Substitutions in an antibody Fv modelled against UPF0235 protein C4K48_09130

The target is UPF0235 protein C4K48_09130 from a Thorarchaeota archaeon: MEAVDILIDMSEKSIWENERGTFIKVIVRPNSRSKEFVSEMTPEAVHLNLTGPAREGKANTELVKRMAKTLGVTTGTITMVAGHRSREKTLLVTDITREVVIQKLSEAI

The starting Fv, numbered sequentially along each chain, is: VH: QVQLQESGPGLVKPSETLSLTCSVSGGSIGYKEWTWIRQPPGKGLEWVGYITSEGETNYNPSLKSRITISVAPSKNHFSLELTSMTAADTAVYYCARFTMEGGSMKHYWGQGTLVTVSS VL: DIVMTQSPVSLPVTPGEPASISCNSSQSLLDEWGLNRLDWYLQKPGQSPKLMIYLASNRAFGVPDRFSGSGSGTDFTLKISRVEAEDVGVYYCMQDLSDRLTFGPGTRVDIK

Folding the sequences together gives this model.
């Protein structure tokens, strides 16, 4: 059993794919001093560190930019579909599969 | 599955304070946004306000001076206080959670609780 | 605040016929990601509201394909291609663009 297959099982509530693309439920920690973007993958969410403040659009811009870099996609493929006012957010990423998303995020830990 | 349930008095005297609690089960209250909505009998839906799990609030301007929404993470509850109740505040009160699960938008509503202001 | 309006106020329908409900907002509901932050709810008699359409045009889980949403910016439409008896109730639009959510006043759909 490959490590990716274990992570796929552990991510069944946090990362979801359909015909529109791959959805990622994230929990962001604003104002973080950690250099690591992806701090943890849990069944319910991917935990992320952001340096920017929570109340400004800068945190959302930083989130999209760093996620695009981590996944190897352009920022234009990432849409925030839910949670724009809360730390728990849902992103939609087009043109990428659930398996690849899980692999790229796990490599970034 | 997340479930929301309102609790509190069904009858409030004029000028008194309404106090409602929403119990959250099947999920954690943390990192989320929690909403109160009301509906006077026979009328439309009215947003009351929301609170984030970190304590940030936003209130309907027409009610703002009378509203307090709070969160008790240790009890997995959030609550609404509405002061100086009048007959115009008679309504069904809903707590709600708006989210996306499994690539589809999911909105969870409590069953609603009727609060009557009676003199 | 974003003011939401709906028309008609009341819509008597015959089963099997189409129905159309309009929702208008006082300002554009298009967000920075190109999404129209407009949801449609149905509230059946004695029930909590149920999400029917989200982000203007996406059917919620379990909603029949006879329901469709369209529109962009300030003008939105909910259509029912063939009304059934179970579709009776009050339909609300709601904007989720601003921090202060607002609902339309509702459209009551009844069988003639």
């Amino acid at each position: 059993m490959e490590a990716v297959d274990i992570l796929i099982d552990m991510s069944e509530k946090s990362i979801w794919e359909n015909e529109r693309g791959t959805f990622i439920k994230v929990i962001v920690r604003p104002n973080s001093r950690s250099k690591e973007f992806v701090s943890e993958m849990t069944p319910e969410a991917v935990h992320l560190n952001l340096t920017g403040p929570a109340r400004e659009g800068k945190a959302n811009t930083e989130l999209v930019k760093r996620m695009a870099k981590t996944l190897g996609v352009t920022t234009g493929t990432i849409t925030m579909v839910a949670g724009h006012r809360s730390r728990e957010k849902t992103l939609l990423v087009t043109d990428i599969t659930r398996e690849v998303v899980i692999q790229k995020l796990s490599e970034a830990i | 599955q997340v479930q929301l349930q309102e609790s509190g008095p069904g009858l409030v005297k004029p000028s008194e304070t309404l106090s409602l609690t929403c119990s959250v089960s099947g999920g954690s209250i943390g990192y989320k946004e929690w909403t109160w909505i009301r509906q006077p009998p026979g009328k439309g839906l009215e947003w009351v306000g929301y609170i984030t799990s970190e304590g940030e609030t936003n209130y309907n301007p027409s009610l703002k001076s009378r509203i307090t929404i709070s969160v008790a993470p240790s009890k997995n509850h959030f609550s609404l206080e509405l002061t100086s109740m009048t007959a115009a505040d008679t309504a069904v009160y809903y707590c709600a959670r708006f989210t996306m699960e499994g690539g589809s938008m999911k909105h969870y509503w409590g069953q609603g609780t009727l609060v009557t202001v009676s003199s | 605040d974003i003011v939401m309006t709906q028309s008609p106020v009341s819509l008597p329908v015959t089963p099997g016929e189409p129905a159309s409900i309009s929702c208008n907002s006082s300002q554009s509901l298009l967000d920075e990601w190109g999404l129209n932050r407009l949801d449609w709810y149905l509230q059946k008699p004695g029930q909590s509201p149920k999400l029917m359409i989200y982000l203007a045009s996406n059917r919620a889980f379990g909603v029949p394909d006879r329901f469709s949403g369209s529109g962009s910016g300030t003008d939105f439409t909910l259509k029912i291609s063939r009304v059934e008896a179970e579709d009776v109730g009050v339909y609300y639009c709601m904007q989720d663009l601003s921090d202060r959510l607002t609902f339309g006043p509702g459209t009551r759909v009844d069988i003639k």

All structures and binding effects described here are computed predictions, and none has been measured.

The first candidate combines VH E54D and VH G103L. Glu54, in CDR-H2, lies against target Arg87 and forms a salt bridge with it, while Gly103, in CDR-H3, only grazes target Trp16, Asn18, Arg20 and Phe23. The pair ranks far worse than the starting design, which remains the reference. The model cannot place this Fv with confidence, so there are no new contacts to read. Aspartate may be too short to reach the arginine, or leucine too bulky for the space beside the glycine, but the two effects cannot be separated.

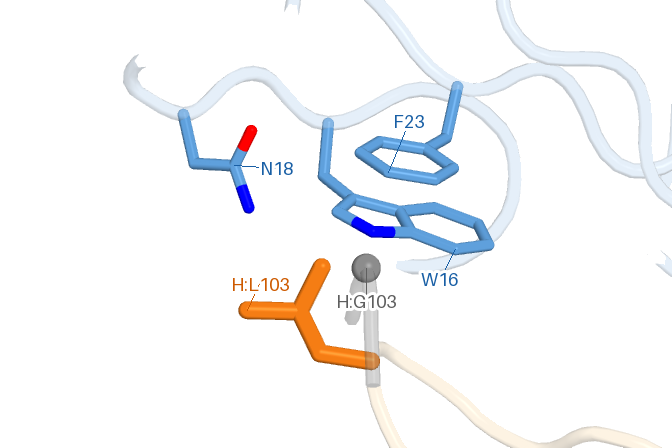
VH G103L beside target Trp16, Asn18 and Phe23, with the old residue in gray, the new one in orange and the target's residues in blue. Only one of the repeated predictions is pictured each time, with dashes for its possible hydrogen bonds; the discussion ignores those that don't recur across predictions.

Next come VH T99E and VL L97F. Thr99, in CDR-H3, sits at the edge of contact with target Lys25 and Glu88, and Leu97, in CDR-L3, brushes target His84. Predicted affinity decreases, and neither substitution is kept. Glu99 makes a salt bridge with Lys25 but also brings its negative charge close to Glu88, while Phe97 does no more than the leucine did. VH Arg97 loses its salt bridge to target Glu88, and VH Met100 comes away from target Phe23. The new ion pair plausibly costs more than it returns, although the VL substitution may share the blame.

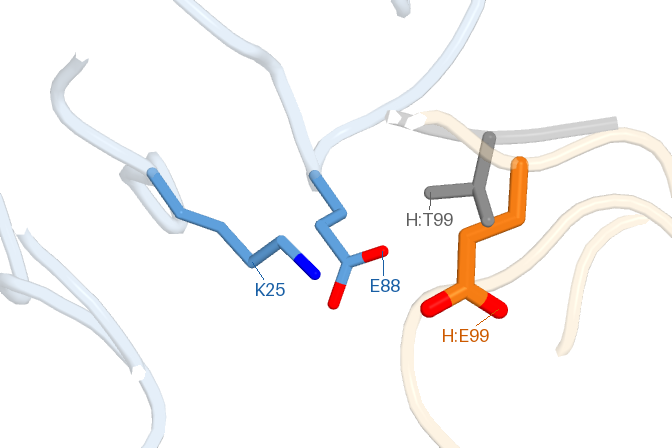
VH T99E with target Lys25 and Glu88.

VH E33Y replaces a CDR-H1 glutamate that rests against target Arg85 and pairs with its charge. By the model, this candidate is much less likely to bind, and it is set aside. No reliable pose emerges. Tyrosine can stack on an arginine, but it cannot neutralize one, and the extra bulk may also be hard to accommodate.

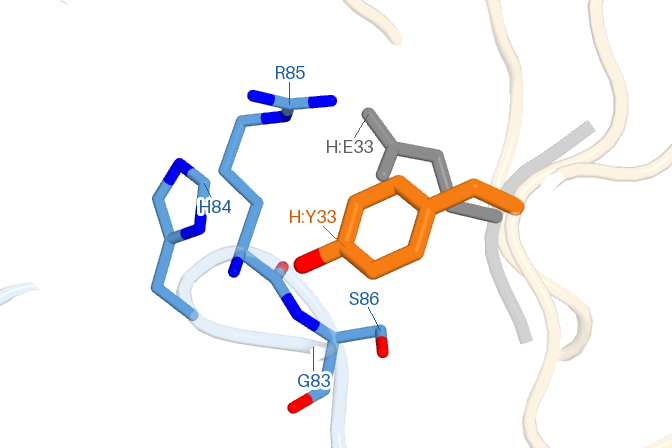
VH E33Y laid onto the reference pose, with target Gly83, His84, Arg85 and Ser86.

In CDR-L1, VL L35K changes a leucine that packs against target Thr79 and Val81. The substitution is predicted to impair binding severely, so leucine stays. The complex is too uncertain to interpret. Those target residues present methyl groups along a strand, and covering them with lysine probably trades a hydrophobic contact for a poorly solvated charge.

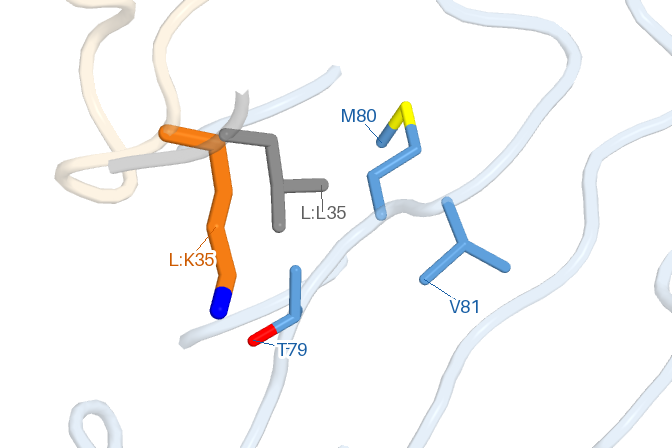
VL L35K with target Thr79, Met80 and Val81.

VH T99H returns to the threonine lying lightly against target Lys25 and Glu88, this time as a single substitution. It is far inferior by the score and is dropped. With no dependable pose, the cause is a guess, but an imidazole ring may need more room than this part of CDR-H3 offers.

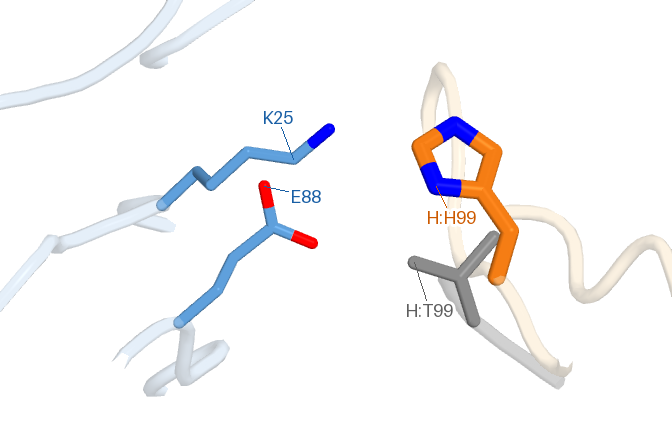
VH T99H with target Lys25 and Glu88.

VH T99K puts a long, positive side chain in place of the same threonine, near the same target pair. Predicted affinity falls steeply, and the reference is unchanged. Again the model finds no convincing complex. Lysine might complement Glu88, but it would repel Lys25, the mirror image of the glutamate's difficulty. Since acidic, aromatic and basic replacements all fare badly, the simplest inference is that this position needs a small, uncharged residue, perhaps also to hold the loop's shape.

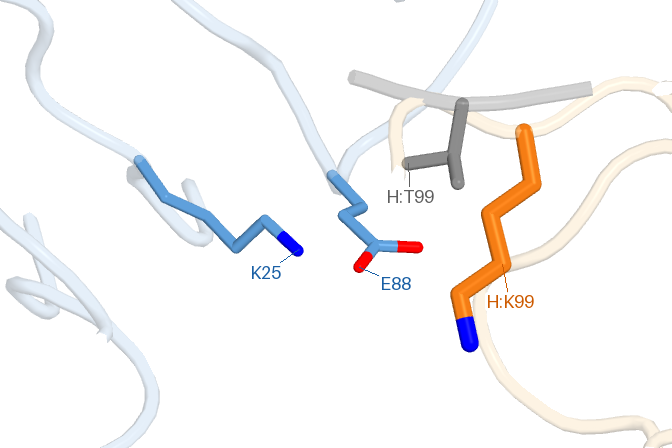
VH T99K with target Lys25 and Glu88.

VH G103A adds a methyl group to the glycine that skims target Trp16, Asn18, Arg20 and Phe23. The candidate ranks about level with the reference and is not carried forward. Alanine does pack against Phe23, with no evident benefit. Glycine therefore seems dispensable here, though room for a methyl does not imply room for a leucine.

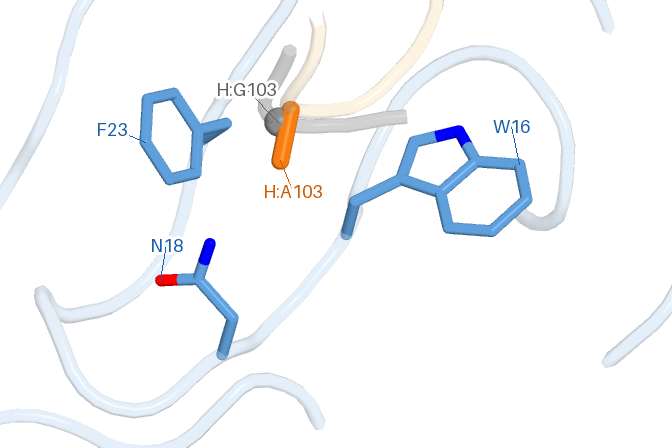
VH G103A with target Trp16, Asn18 and Phe23.

VL L55H alters a CDR-L2 leucine that makes only glancing contact with target Val81. It is predicted to improve binding, and this candidate becomes the reference. His55 now packs on the valine. The flat ring probably covers that side chain more effectively than the branched leucine does, while its polar nitrogens can tolerate nearby solvent.

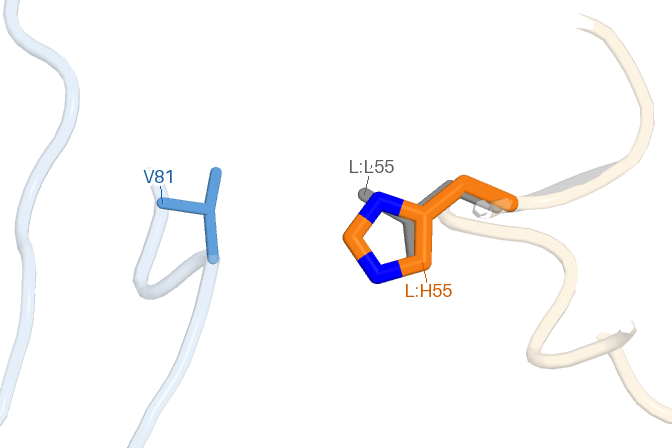
VL L55H with target Val81.

On that background, VH E33W replaces the glutamate paired with target Arg85. The candidate ranks far worse and is discarded. As with tyrosine, the model settles on no trustworthy pose. Both aromatics remove the carboxylate and add volume, so the results suggest that Arg85 prefers an acidic partner here, without distinguishing lost charge from crowding.

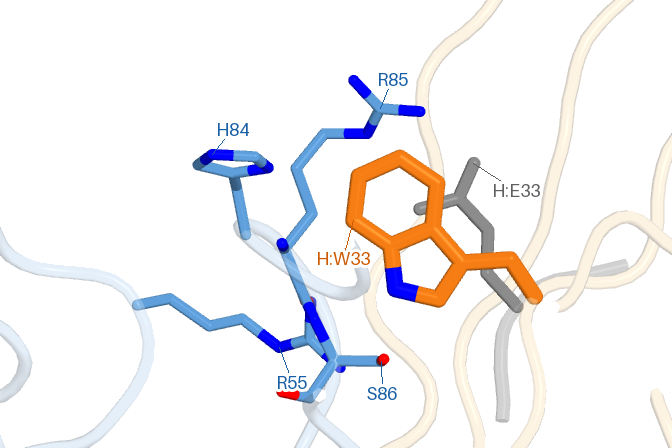
VH E33W laid onto the reference pose, with target Arg55, His84, Arg85 and Ser86.

Another candidate pairs VH E56D with VL L101F. Glu56, in CDR-H2, has a marginal contact with target Arg55, as does Leu101, in CDR-L3, with target Arg85. Predicted affinity is essentially unchanged, and the reference stands. Asp56 has no consistent contact with the target, whereas Phe101 packs against Arg85. Either both substitutions matter little, or a small gain offsets a small loss.

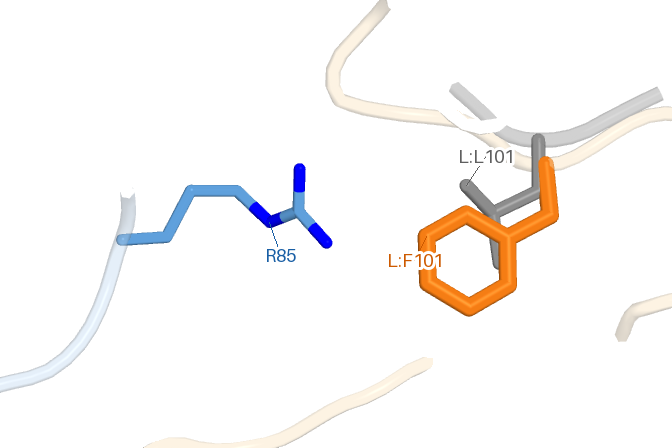
VL L101F with target Arg85.

VL W33M changes the CDR-L1 tryptophan that, in the reference, spans target Val64, Thr79 and Met80. The result is inferior by the score, so tryptophan is retained. Methionine keeps Thr79 and Met80 but no longer packs on Val64, and the backbone hydrogen bond between VH Met100 and target Lys25 disappears. Hydrophobicity alone is apparently insufficient: the broad, rigid indole bridges a target helix and strand, and may steady the Fv as a whole.

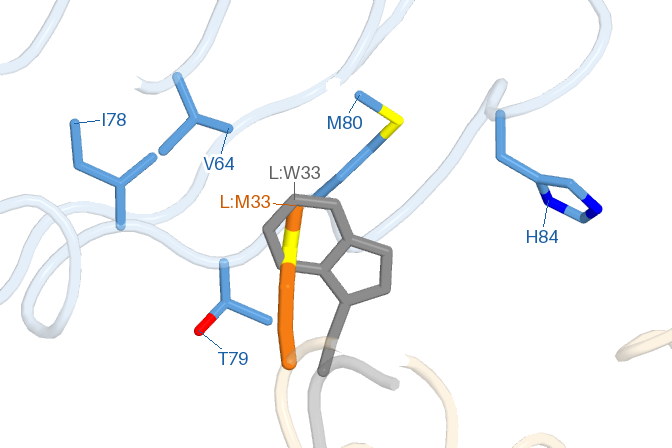
VL W33M with target Val64, Ile78, Thr79, Met80 and His84.

VH E54H tests, on its own, the glutamate that packs and pairs with target Arg87. The model finds this candidate less likely to bind, and it is not adopted. His54 makes no lasting target contact, and neighboring CDR-H1 loosens too. VH Tyr31 loses its packing on target Arg87 and its main-chain hydrogen bond with target Glu88, and VH Lys32 stops packing on Glu88. VH Arg97 ends up near the like charge of target Lys25, while VL Asp96 gains a backbone hydrogen bond with target Arg85. Glu54 probably helps hold this edge of the interface in place, which would also fit the result for the candidate containing the shorter aspartate.

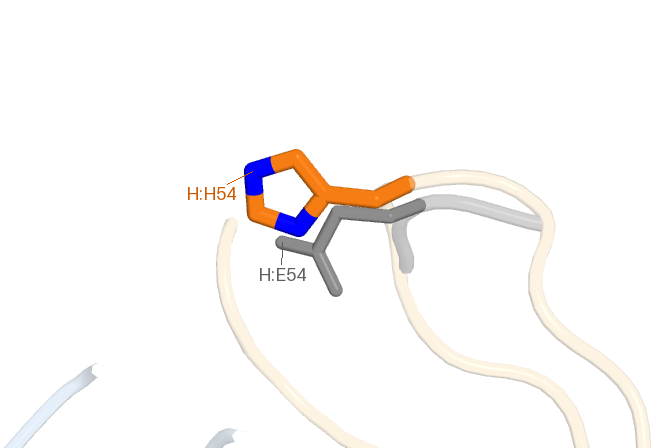
VH E54H, with the reference Fv laid onto the new pose and no target residue near enough to draw.

In CDR-L3, VL S98F replaces a serine that scarcely reaches target Arg85. Predicted affinity increases, making this the new reference, with VL His55 and Phe98 together. The phenylalanine itself has no steady target contact, but nearby VL Asp96 gains a backbone hydrogen bond with Arg85. An indirect effect on the loop's conformation is possible. However, that bond also appears with VH E54H, so the contacts do not fully explain the gain.

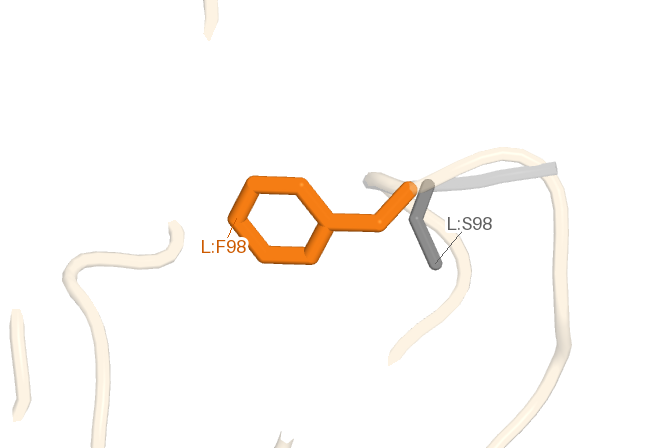
VL S98F, with no target residue near enough to draw.

VL H55L restores the original leucine in place of the histidine packed on target Val81, with Phe98 still present. The reversion ranks worse, and His55 stays. Leucine once more barely reaches the valine. VL Arg37 gives up its packing and hydrogen bond with target His84, moves away from the like charge of target Arg85, and bonds to the backbone of target Met80 and Val81. VL Asp96 gains a salt bridge with Arg85. These attractive-looking polar changes do not compensate, and histidine's advantage in both backgrounds supports the idea that covering Val81 matters.

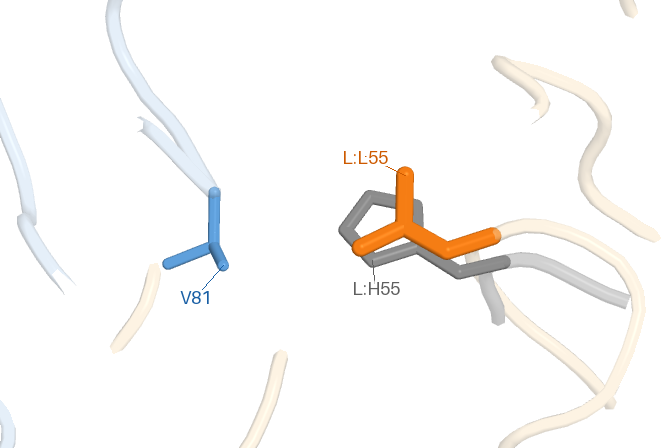
VL H55L with target Val81.

VH R97H and VL N58Q then enter together. Arg97, at the base of CDR-H3, forms a salt bridge with target Glu88, and Asn58, in CDR-L2, only lightly meets target Arg20 in the reference. This candidate is superior by the score, and both substitutions are kept. His97 has no persistent target contact, while the longer Gln58 packs against Arg20. The added reach may help, and losing the salt bridge may be affordable because VH Lys32 also pairs with Glu88. Neither substitution is tested alone, so neither can take the credit.

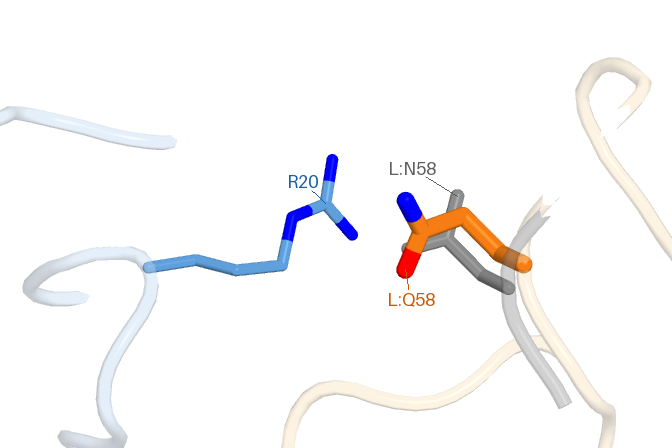
VL N58Q with target Arg20.

The best design overall thus carries VH R97H with VL L55H, N58Q and S98F. It ranks far better than the starting Fv, and its interface is predicted with confidence.

Its sequence is: VH: QVQLQESGPGLVKPSETLSLTCSVSGGSIGYKEWTWIRQPPGKGLEWVGYITSEGETNYNPSLKSRITISVAPSKNHFSLELTSMTAADTAVYYCAHFTMEGGSMKHYWGQGTLVTVSS VL: DIVMTQSPVSLPVTPGEPASISCNSSQSLLDEWGLNRLDWYLQKPGQSPKLMIYHASQRAFGVPDRFSGSGSGTDFTLKISRVEAEDVGVYYCMQDLFDRLTFGPGTRVDIK

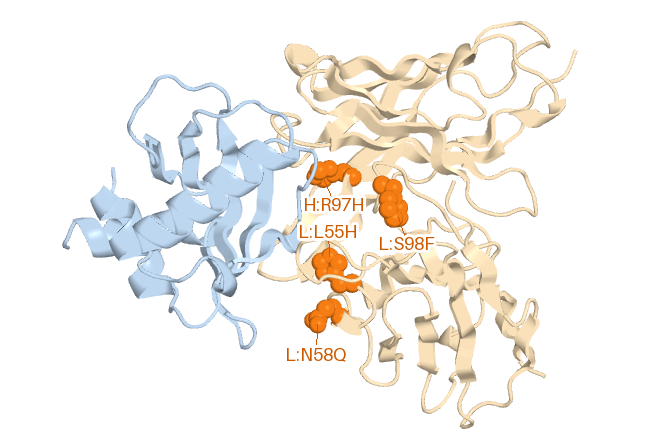
The final complex, with the target in pale blue, the Fv in pale orange and the side chains that differ from the start as orange spheres.

For this target, the predictions favor close packing over the strand bearing Thr79, Met80 and Val81. That means a broad aromatic at VL 33, reaching across to target Asn60 and Val64, a nonpolar leucine at VL 35, and histidine over leucine at VL 55. VH Met100 completes the patch on target Phe23, Val81 and Thr90, although it is never varied. Along the target's basic loop, the predictions favor glutamate at VH 33 for Arg85 and at VH 54 for Arg87, even though the latter shows only packing in the final model. VH Tyr50 also holds Arg85, and VH Tyr31 and Lys32 engage Glu88. Phenylalanine at VL 98 is favored for reasons that remain unclear, and VH His97 and VL Gln58 are supported only as a pair.

The predictions argue against aromatics at VH 33, lysine at VL 35, a smaller hydrophobe at VL 33, and larger or charged residues at VH 99, near the opposite charges of target Lys25 and Glu88. At VH 103, glycine or alanine is the cautious choice. A new contact or salt bridge is not by itself a predicted gain here, and is best judged by what happens to the packing around it.